# Design review: a minibinder against a bacterial alkyl hydroperoxide reductase subunit C family protein

The target was a bacterial alkyl hydroperoxide reductase subunit C / thiol specific antioxidant domain-containing protein.

Target sequence: MRPAARVIIAPAKMFLFSVTYLTVEIMKKSTTVEKIKAPELITSDWLNTPQPVTLASLRGKVVLMHAFQMLCPGCVQQGIPQTQRIFDEFDPDRVAVIGLHTVFEHHEVMGRDALEVFAYEYRLRFPIGIDKPNEQHSIPHTMMTYHMQGTPTTILVDKTGHLRLHKFGHVSDLLLGVSIGTLLAEEVSDEELAAGSTDSAGNESDTQPGCDADGCRV

Starting binder sequence: MTEEERYYEIVEEFEELARENGIDNIKELFGMSAEELVYGVLALAWQNGVNVTAEDIDDAAEKFLRERQ

Computed backbone of the complex, before any changes:
């Protein structure tokens, strides 16, 4: 299997040790872990869809997002074919499948025109977002906000908009299928769905009880 | 606040912590810039399903610094 492309080339073993040490220490102290709210997509354009796709618009569905580069061998040989199979096999009312073309290298040869030809020649039918280029950094905006290490990256977002899988490199069909099935089986209340779609910074418990156009308060 | 803005705020807080502890050159001590270090920690944490705060990173960094004295 061809190796995955990395966003940032780690220079030395000291670099990897420092990151690993700090992360392990953080995990040791964690006693209560809030789910990670999946950041909204930051895209400059979309293919294979009449409207731009947002994670907010997909609440209630399990979301599979495959981050790729059209010139990444692991993406072309394994990740993209896998993504197309899932798109074809799962009910689109329950599982939303999207690709994210997230270019962090070879920017001049992986533009929109090339991606259009690539999607046509490979018969890709799932929506593909183009990760918004960052004028001040080689890493585009969505890759930055998800802290992706490169392509391919497989992301699952649950029905309430929370990150449940974030895997750099290859994900087996069996693991991915089981993960999607598990997330589909989870029961979600109307309150949890509404919170994921309309959450605001001003949620305070001292508000007066009552209903208005934005909802009911206790 | 966007996650990108949150990331840069965490980086600034880490840089301030280093200055408060007399660290003039983060790259010399950690082998990477503050930006690279925080990005790598967030990346690895998210791949393990762990939500990380700036305080979590600061606490871990303080322990690291004490052990390197």
């Amino acid at each position: 299997m061809r190796p995955a492309a990395r966003v940032i080339i780690a220079p030395a073993k000291m670099f990897l040790f420092s990151v690993t040490y700090l992360t392990v220490e953080i995990m040791k102290k964690s006693t209560t872990v809030e789910k990670i709210k999946a950041p909204e997509l930051i895209t400059s354009d979309w293919l294979n869809t009449p409207q731009p796709v947002t994670l907010a618009s997909l609440r209630g569905k399990v979301v599979l997002m495959h981050a790729f580069q059209m010139l990444c061998p692991g993406c072309v040989q394994q990740g993209i074919p896998q993504t197309q199979r899932i798109f074809d096999e799962f009910d689109p009312d329950r599982v939303a499948v999207i690709g994210l073309h997230t270019v962090f290298e070879h920017h001049e040869v992986m533009g929109r025109d090339a991606l259009e030809v690539f999607a046509y020649e490979y018969r890709l039918r799932f929506p593909i977002g183009i990760d918004k280029p960052n004028e001040q950094h080689s890493i585009p905006h969505t890759m930055m906000t998800y802290h992706m290490q490169g392509t391919p990256t497989t992301i699952l977002v649950d029905k309430t908009g929370h990150l449940r899988l974030h895997k750099f490199g290859h994900v087996s069909d069996l693991l991915l299928g089981v993960s999607i099935g598990t997330l589909l089986a989870e029961e979600v209340s109307d309150e949890e769905l509404a919170a994921g779609s309309t959450d605001s910074a001003g949620n305070e418990s001292d508000t007066q009880p009552g209903c208005d156009a934005d909802g009911c308060r206790v | 606040m966007t996650e990108e803005e949150r990331y840069y705020e965490i980086v600034e807080e880490f840089e301030e912590l280093a200055r408060e502890n007399g660290i003039d050159n983060i790259k010399e001590l950690f082998g990477m810039s503050a930006e690279e270090l925080v990005y790598g920690v967030l990346a690895l944490a998210w791949q393990n399903g762990v939500n990380v705060t700036a305080e979590d990173i600061d606490d871990a960094a303080e322990k690291f610094l004490r052990e390197r004295q």

All structures here were computed, so every effect on binding is a prediction, not a measurement.

## Binder helix 1 and the contacts around helix 2

Trial 1 made E3N+L42F+A43K in the starting design, the initial reference, and the modelled interface deteriorated sharply. Binder E3, in helix 1, had rested against target P39 and T145 and hydrogen-bonded to target H147. From helix 3, binder L42 and A43 had met the same histidine, with A43 also reaching target Q149. The variant could not be placed reliably on the target. Shortening a hydrogen-bonding side chain while enlarging the others may have disrupted the fit around H147, but their effects could not be separated.

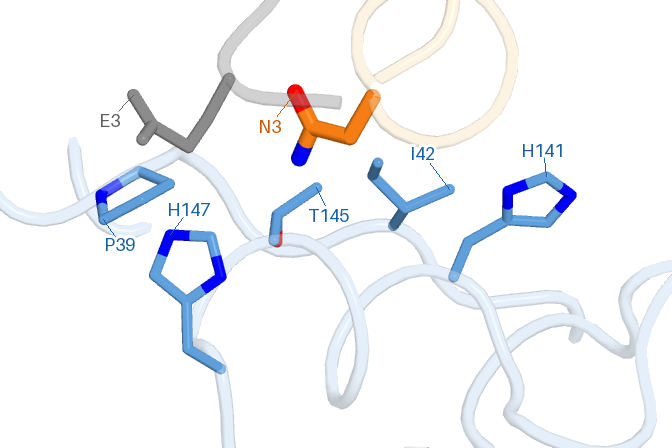
Binder E3N, with the variant laid onto the earlier design's pose, shows the old side chain in gray, the new one in orange and target P39, H141, T145 and H147 in blue. Each close-up shows one of several predicted models, with close polar atoms joined by dashes; a bond that most other predictions lack is treated as absent in the text.

Trial 2 tried E3D+F30N+V52A on the same reference and also brought a large deterioration of the modelled interface. Aspartate kept the charge of binder E3 but was a methylene shorter, perhaps too short to reach target H147. Binder F30, in helix 2, had only grazed target M14, F15 and S18, while the binder's loop residue V52 had leaned on target I26. Those two substitutions both removed hydrophobic surface. With no dependable pose for the variant, any of the three could have been responsible.

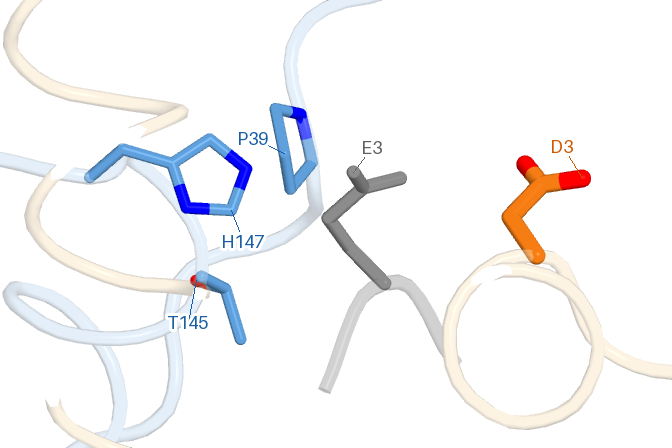
Binder E3D is shown near target P39, T145 and H147, with the variant superimposed on the earlier design's pose.

In trial 3, E3L was the only substitution, and the modelled interface deteriorated severely. Leucine could in principle have offered nonpolar contact to target P39 and T145, but it could not replace the glutamate's hydrogen bond to target H147. This change alone left the binder without a credible placement, which suggested that the carboxylate at binder position 3 mattered in the starting design.

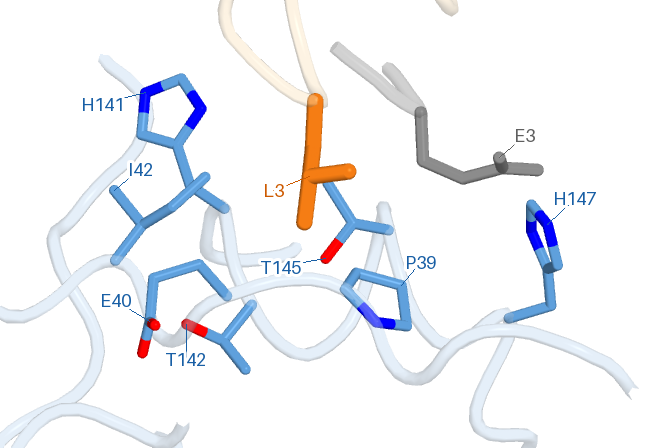
Binder E3L is shown among target P39, H141, T145 and H147, with the variant laid onto the earlier design's pose.

Trial 4 combined F30Q+M32W+F64Y, and the modelled interface deteriorated greatly. All three binder positions had faced the helix near the target's N terminus: F30 lay lightly against it, the loop residue M32 touched target F15, and F64 in helix 4 touched target Y21. The variant's pose was too uncertain to show new contacts. A bulky indole may have fitted poorly in place of flexible methionine, or glutamine may have disturbed the binder's own packing, but neither was tested alone.

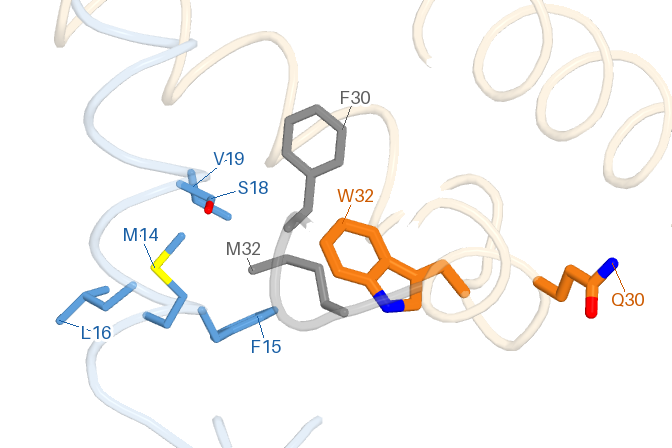
Binder M32W and F30Q are shown beside target M14, F15, L16, S18 and V19, with the variant overlaid on the earlier design's pose.

With E4H in trial 5, the modelled interface again deteriorated sharply. Binder E4, in helix 1, had hydrogen-bonded to target H141 and lain against target M144. Histidine is shorter and lacks the negative charge, so it was probably a poorer partner for the target's imidazole. No trustworthy pose emerged, and the starting design remained the reference.

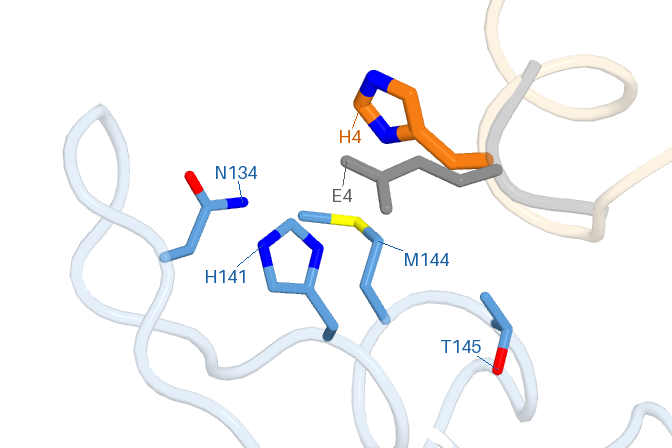
Binder E4H is shown with target N134, H141, M144 and T145, the variant being laid onto the earlier design's pose.

## Binder helices 4 and 3

Trial 6 introduced D58L+F64Y, and the modelled interface improved. Binder position 58, in helix 4, made no consistent target contact as either aspartate or leucine. Where binder F64 had met only target Y21, Y64 lay against target F17, S18, Y21 and L22. Elsewhere, binder M32 gained contact with target L16, binder Y39 reached target I9, and binder Q47 formed a hydrogen bond to the backbone of target F168. The losses included binder V41 against target V19 and binder A43 against target Q149.

Tyrosine kept the aromatic ring and added a hydroxyl, a plausible match for a largely hydrophobic patch containing a serine. Leucine also favors helices more than aspartate does, so either substitution could have helped. Both were carried into the new reference, which showed that F64Y, also present in trial 4, could be accommodated.

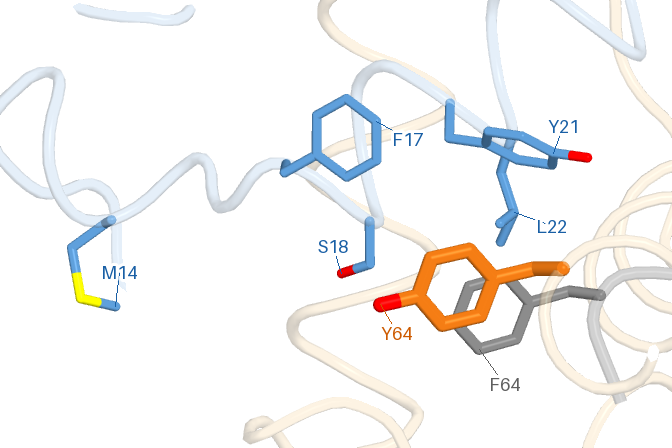
Binder F64Y is shown against target M14, F17, S18, Y21 and L22.

Trial 7 applied W46R+Q47E to this reference, and a large deterioration of the modelled interface followed. Binder W46, in helix 3, had nestled among target I36, P39, Y146, H147, L163 and H166. Its neighbor Q47 had touched target H166 and hydrogen-bonded to target Q149 and the F168 backbone. The variant had no reliable placement. Putting a charged, flexible arginine where a broad indole had met nonpolar and aromatic side chains was a likely cause, although this trial could not distinguish it from Q47E.

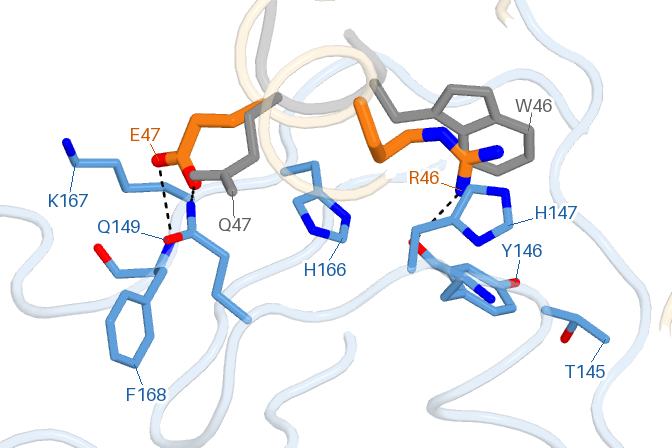
Binder W46R and Q47E are shown with target Y146, H147, Q149, H166, K167 and F168.

Trial 8 tested L42T alone, and the modelled interface deteriorated severely. Binder L42 had sat against target H147, and without it the complex could not be modelled with confidence. Threonine is shorter, more polar and branched near the backbone, so it may have covered the histidine less well or destabilized helix 3. The reference kept leucine.

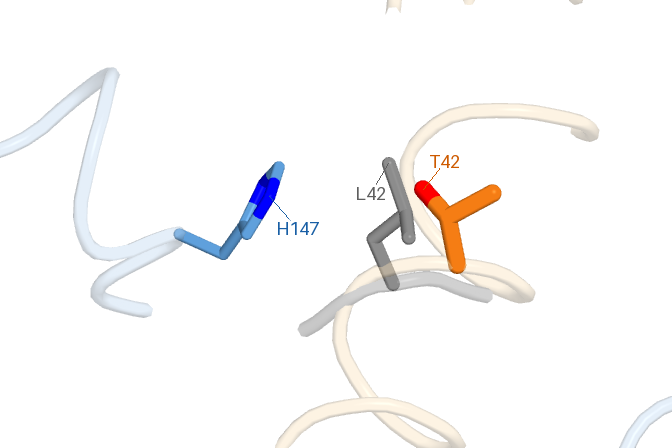
Binder L42T is shown beside target H147.

## The binder's loops and the edges of the interface

In trial 9, M32G+Q47E+E62L improved the modelled interface. Binder M32 had contacted target L16 and V19 in the reference, whereas G32 only brushed target F15. Nearby, binder F30 gained contact with target S18, and binder E36 and L37 with target F15, as though a smaller, more flexible loop had let its neighbors settle closer. Binder Y39 lost its contact with target I9.

Binder E47 retained the glutamine's hydrogen bonds and its contact with target H166, and also met target K167, whose positive charge could suit a carboxylate. Binder position 62, in helix 4, had no persistent target contact before or after. No single substitution could be credited, and all three entered the reference. The acceptance of Q47E here pointed toward W46R as the main problem in trial 7.

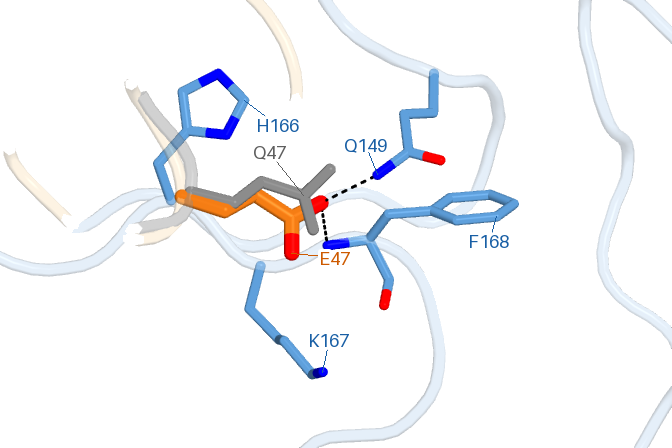
Binder Q47E is shown with target Q149, H166, K167 and F168.

Trial 10 made the single substitution N51R, and the modelled interface improved further. This binder loop position touched target I36 both before and after, and the only change noted elsewhere was a lost contact between binder Y7 and target H147. Arginine's longer aliphatic stem might suit an isoleucine, but the contacts did not explain the gain. N51R was carried forward.

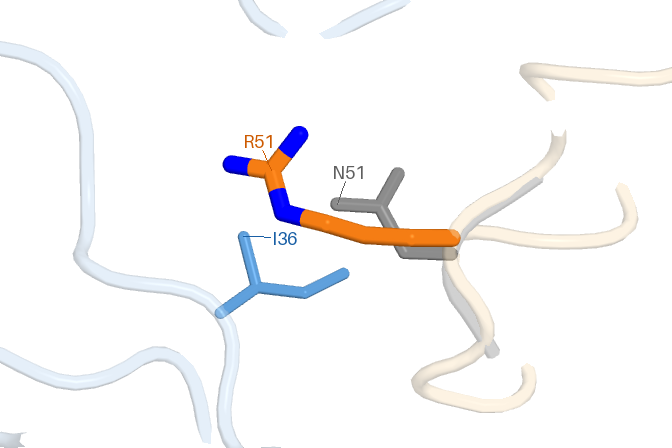
Binder N51R is shown next to target I36.

Trial 11 placed A61R+K63W in helix 4, and the modelled interface deteriorated greatly. Binder A61 had only skimmed target L22, while R61 hydrogen-bonded to target S18. Binder W63 lay against target Y21 and E25 but gave up the salt bridge that K63 had made with E25. Meanwhile, binder F30 lost both its packing and its backbone hydrogen bond with target S18, and binder L37 parted from target L22. The arginine may have displaced the serine's existing partner, and the missing charge pair may have added to the cost. Neither substitution was kept.

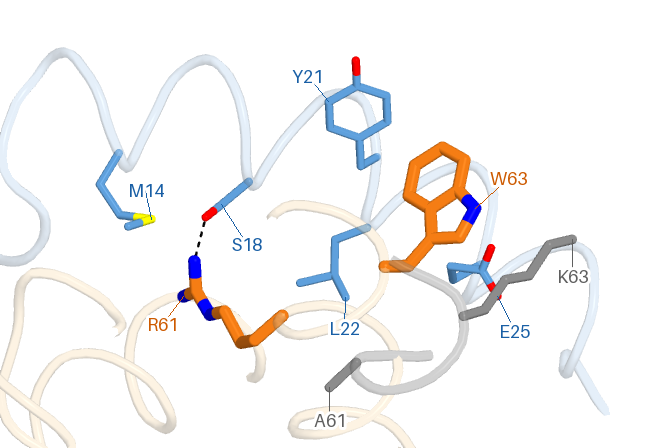
Binder K63W and A61R are shown with target M14, S18, Y21, L22 and E25.

## Binder helix 3 and its surroundings

With F30W+E47M in trial 12, the modelled interface deteriorated sharply. Binder W30 preserved the packing and backbone hydrogen bond of F30 with target S18. Binder M47 still touched target H166, but lost the contact with target K167 and the hydrogen bonds to target Q149 and the F168 backbone. Binder E3, R51 and Y64 also drew away from target P39, I36 and F17, respectively, while binder V50 gained target S30. Methionine's lack of a comparable polar group was the more evident explanation, though a cost from the larger W30 could not be excluded.

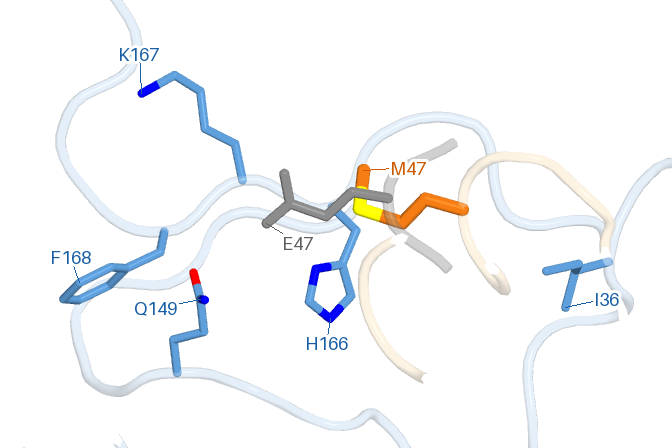
Binder E47M is shown with target I36, Q149, H166, K167 and F168.

Trial 13 paired Y8G+Y39R and produced a severe deterioration of the modelled interface. Binder Y39 had been surrounded by target I8, I139, M144, H147 and M148, with hydrogen bonds to the backbone of target M143 and M148. R39 held no lasting target contact. Binder Y8 had made only glancing contact with target H137 and M144, and G8 made none that persisted.

The pose shifted. Binder E3 left target P39 and T145, and binder E4 lost its hydrogen bond to target H141. New hydrogen bonds from binder W46 and the E47 backbone to target H166 did not compensate, nor did binder L37 meeting target S18. Arginine probably suited the tyrosine's largely nonpolar site poorly, and glycine may also have loosened helix 1.

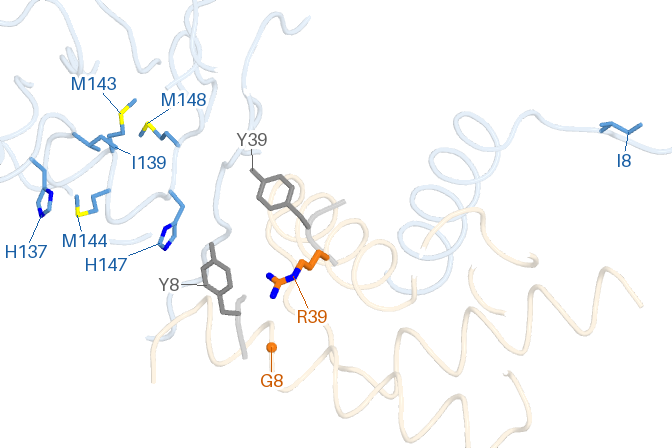
Binder Y39R and Y8G are shown with target I8, H137, I139, M143, M144, H147 and M148.

Trial 14 tried A45F+N48D+E67D, and the modelled interface deteriorated by a wide margin. In helix 3, binder A45 had made marginal contact with target T23, and binder N48 had rested on target M27. Binder E67, in helix 4, had hydrogen-bonded to target Y21. The variant could not be positioned reliably. Crowding by phenylalanine, a new charge beside methionine and a shortened reach toward tyrosine were all possible causes.

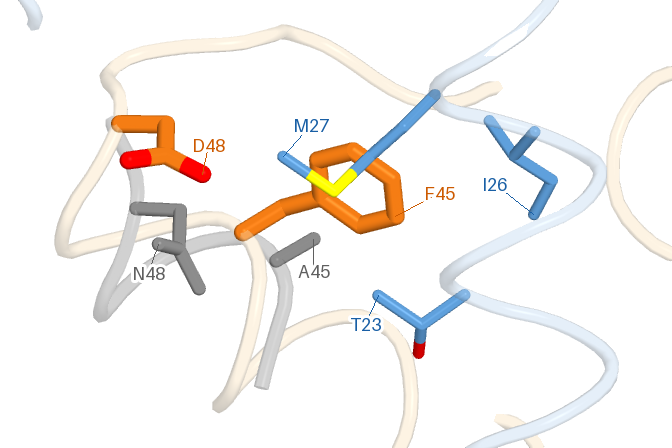
Binder A45F and N48D are shown beside target T23, I26 and M27.

Under L42M in trial 15, the modelled interface deteriorated. Binder M42 still lay against target H147, so the contacts offered no clear reason. Methionine cost less than threonine had against an earlier reference. Both results fitted a preference for a nonpolar side chain with leucine's size and shape.

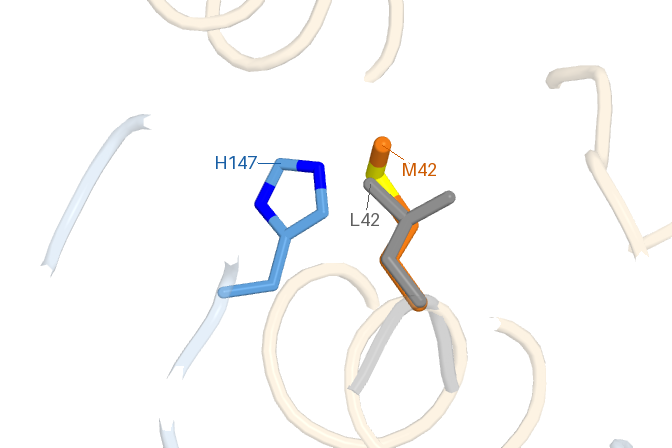
Binder L42M is shown against target H147.

Trial 16 made E47D, and the result was a deterioration of the modelled interface. Binder D47 kept the hydrogen bond to target Q149 and added one to target H166, while binder A43 regained contact with target Q149. However, the shorter side chain no longer reached target K167 or the F168 backbone. Since the charge was unchanged, reach appeared to matter, and the reference retained glutamate.

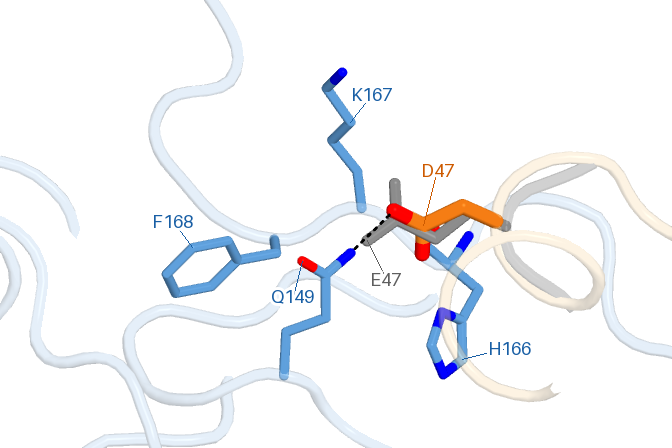
Binder E47D is shown with target Q149, H166, K167 and F168.

## The whole interface

The best design overall was the reference established in trial 10, carrying M32G+Q47E+N51R+D58L+E62L+F64Y. Its modelled interface was greatly improved over the start and was predicted with confidence.

Final binder sequence: MTEEERYYEIVEEFEELARENGIDNIKELFGGSAEELVYGVLALAWENGVRVTAEDILDAALKYLRERQ

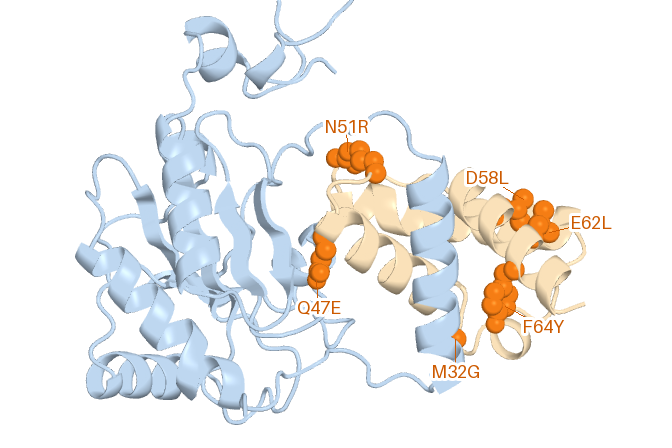
The whole final complex is shown with the target in pale blue, the binder in pale orange and the side chains that differ from the start as orange spheres.

The predictions favored a binder anchored by helix 3 around target H147. That meant tyrosine at binder position 39 for ring packing and hydrogen bonds to the target backbone, leucine at 42 and tryptophan at 46. Binder position 47 was best served by a polar side chain long enough to span target Q149 and the F168 backbone, as glutamate and glutamine both did. In helix 1, the predictions favored glutamates at binder positions 3 and 4, although the final model lacked the original hydrogen bond from E3 to target H147.

Along the target helix from F15 to K29, the favored design supplied nonpolar contact through binder F30, L37, V41, L44, V50, V52 and A60. Binder Y64 combined aromatic packing with a hydrogen bond to target S18, and binder K63 and D59 formed salt bridges with target E25 and K29, respectively. Arginine was preferred to asparagine at binder position 51, for reasons that remained unclear.

Single substitutions in the binder argued against leucine at 3, histidine at 4, threonine or methionine at 42 and aspartate at 47. With less certainty, because they came in combinations, the predictions also disfavored arginine in the aromatic sites at binder positions 39 and 46, and added bulk at 32, 45, 61 or 63 against the target helix.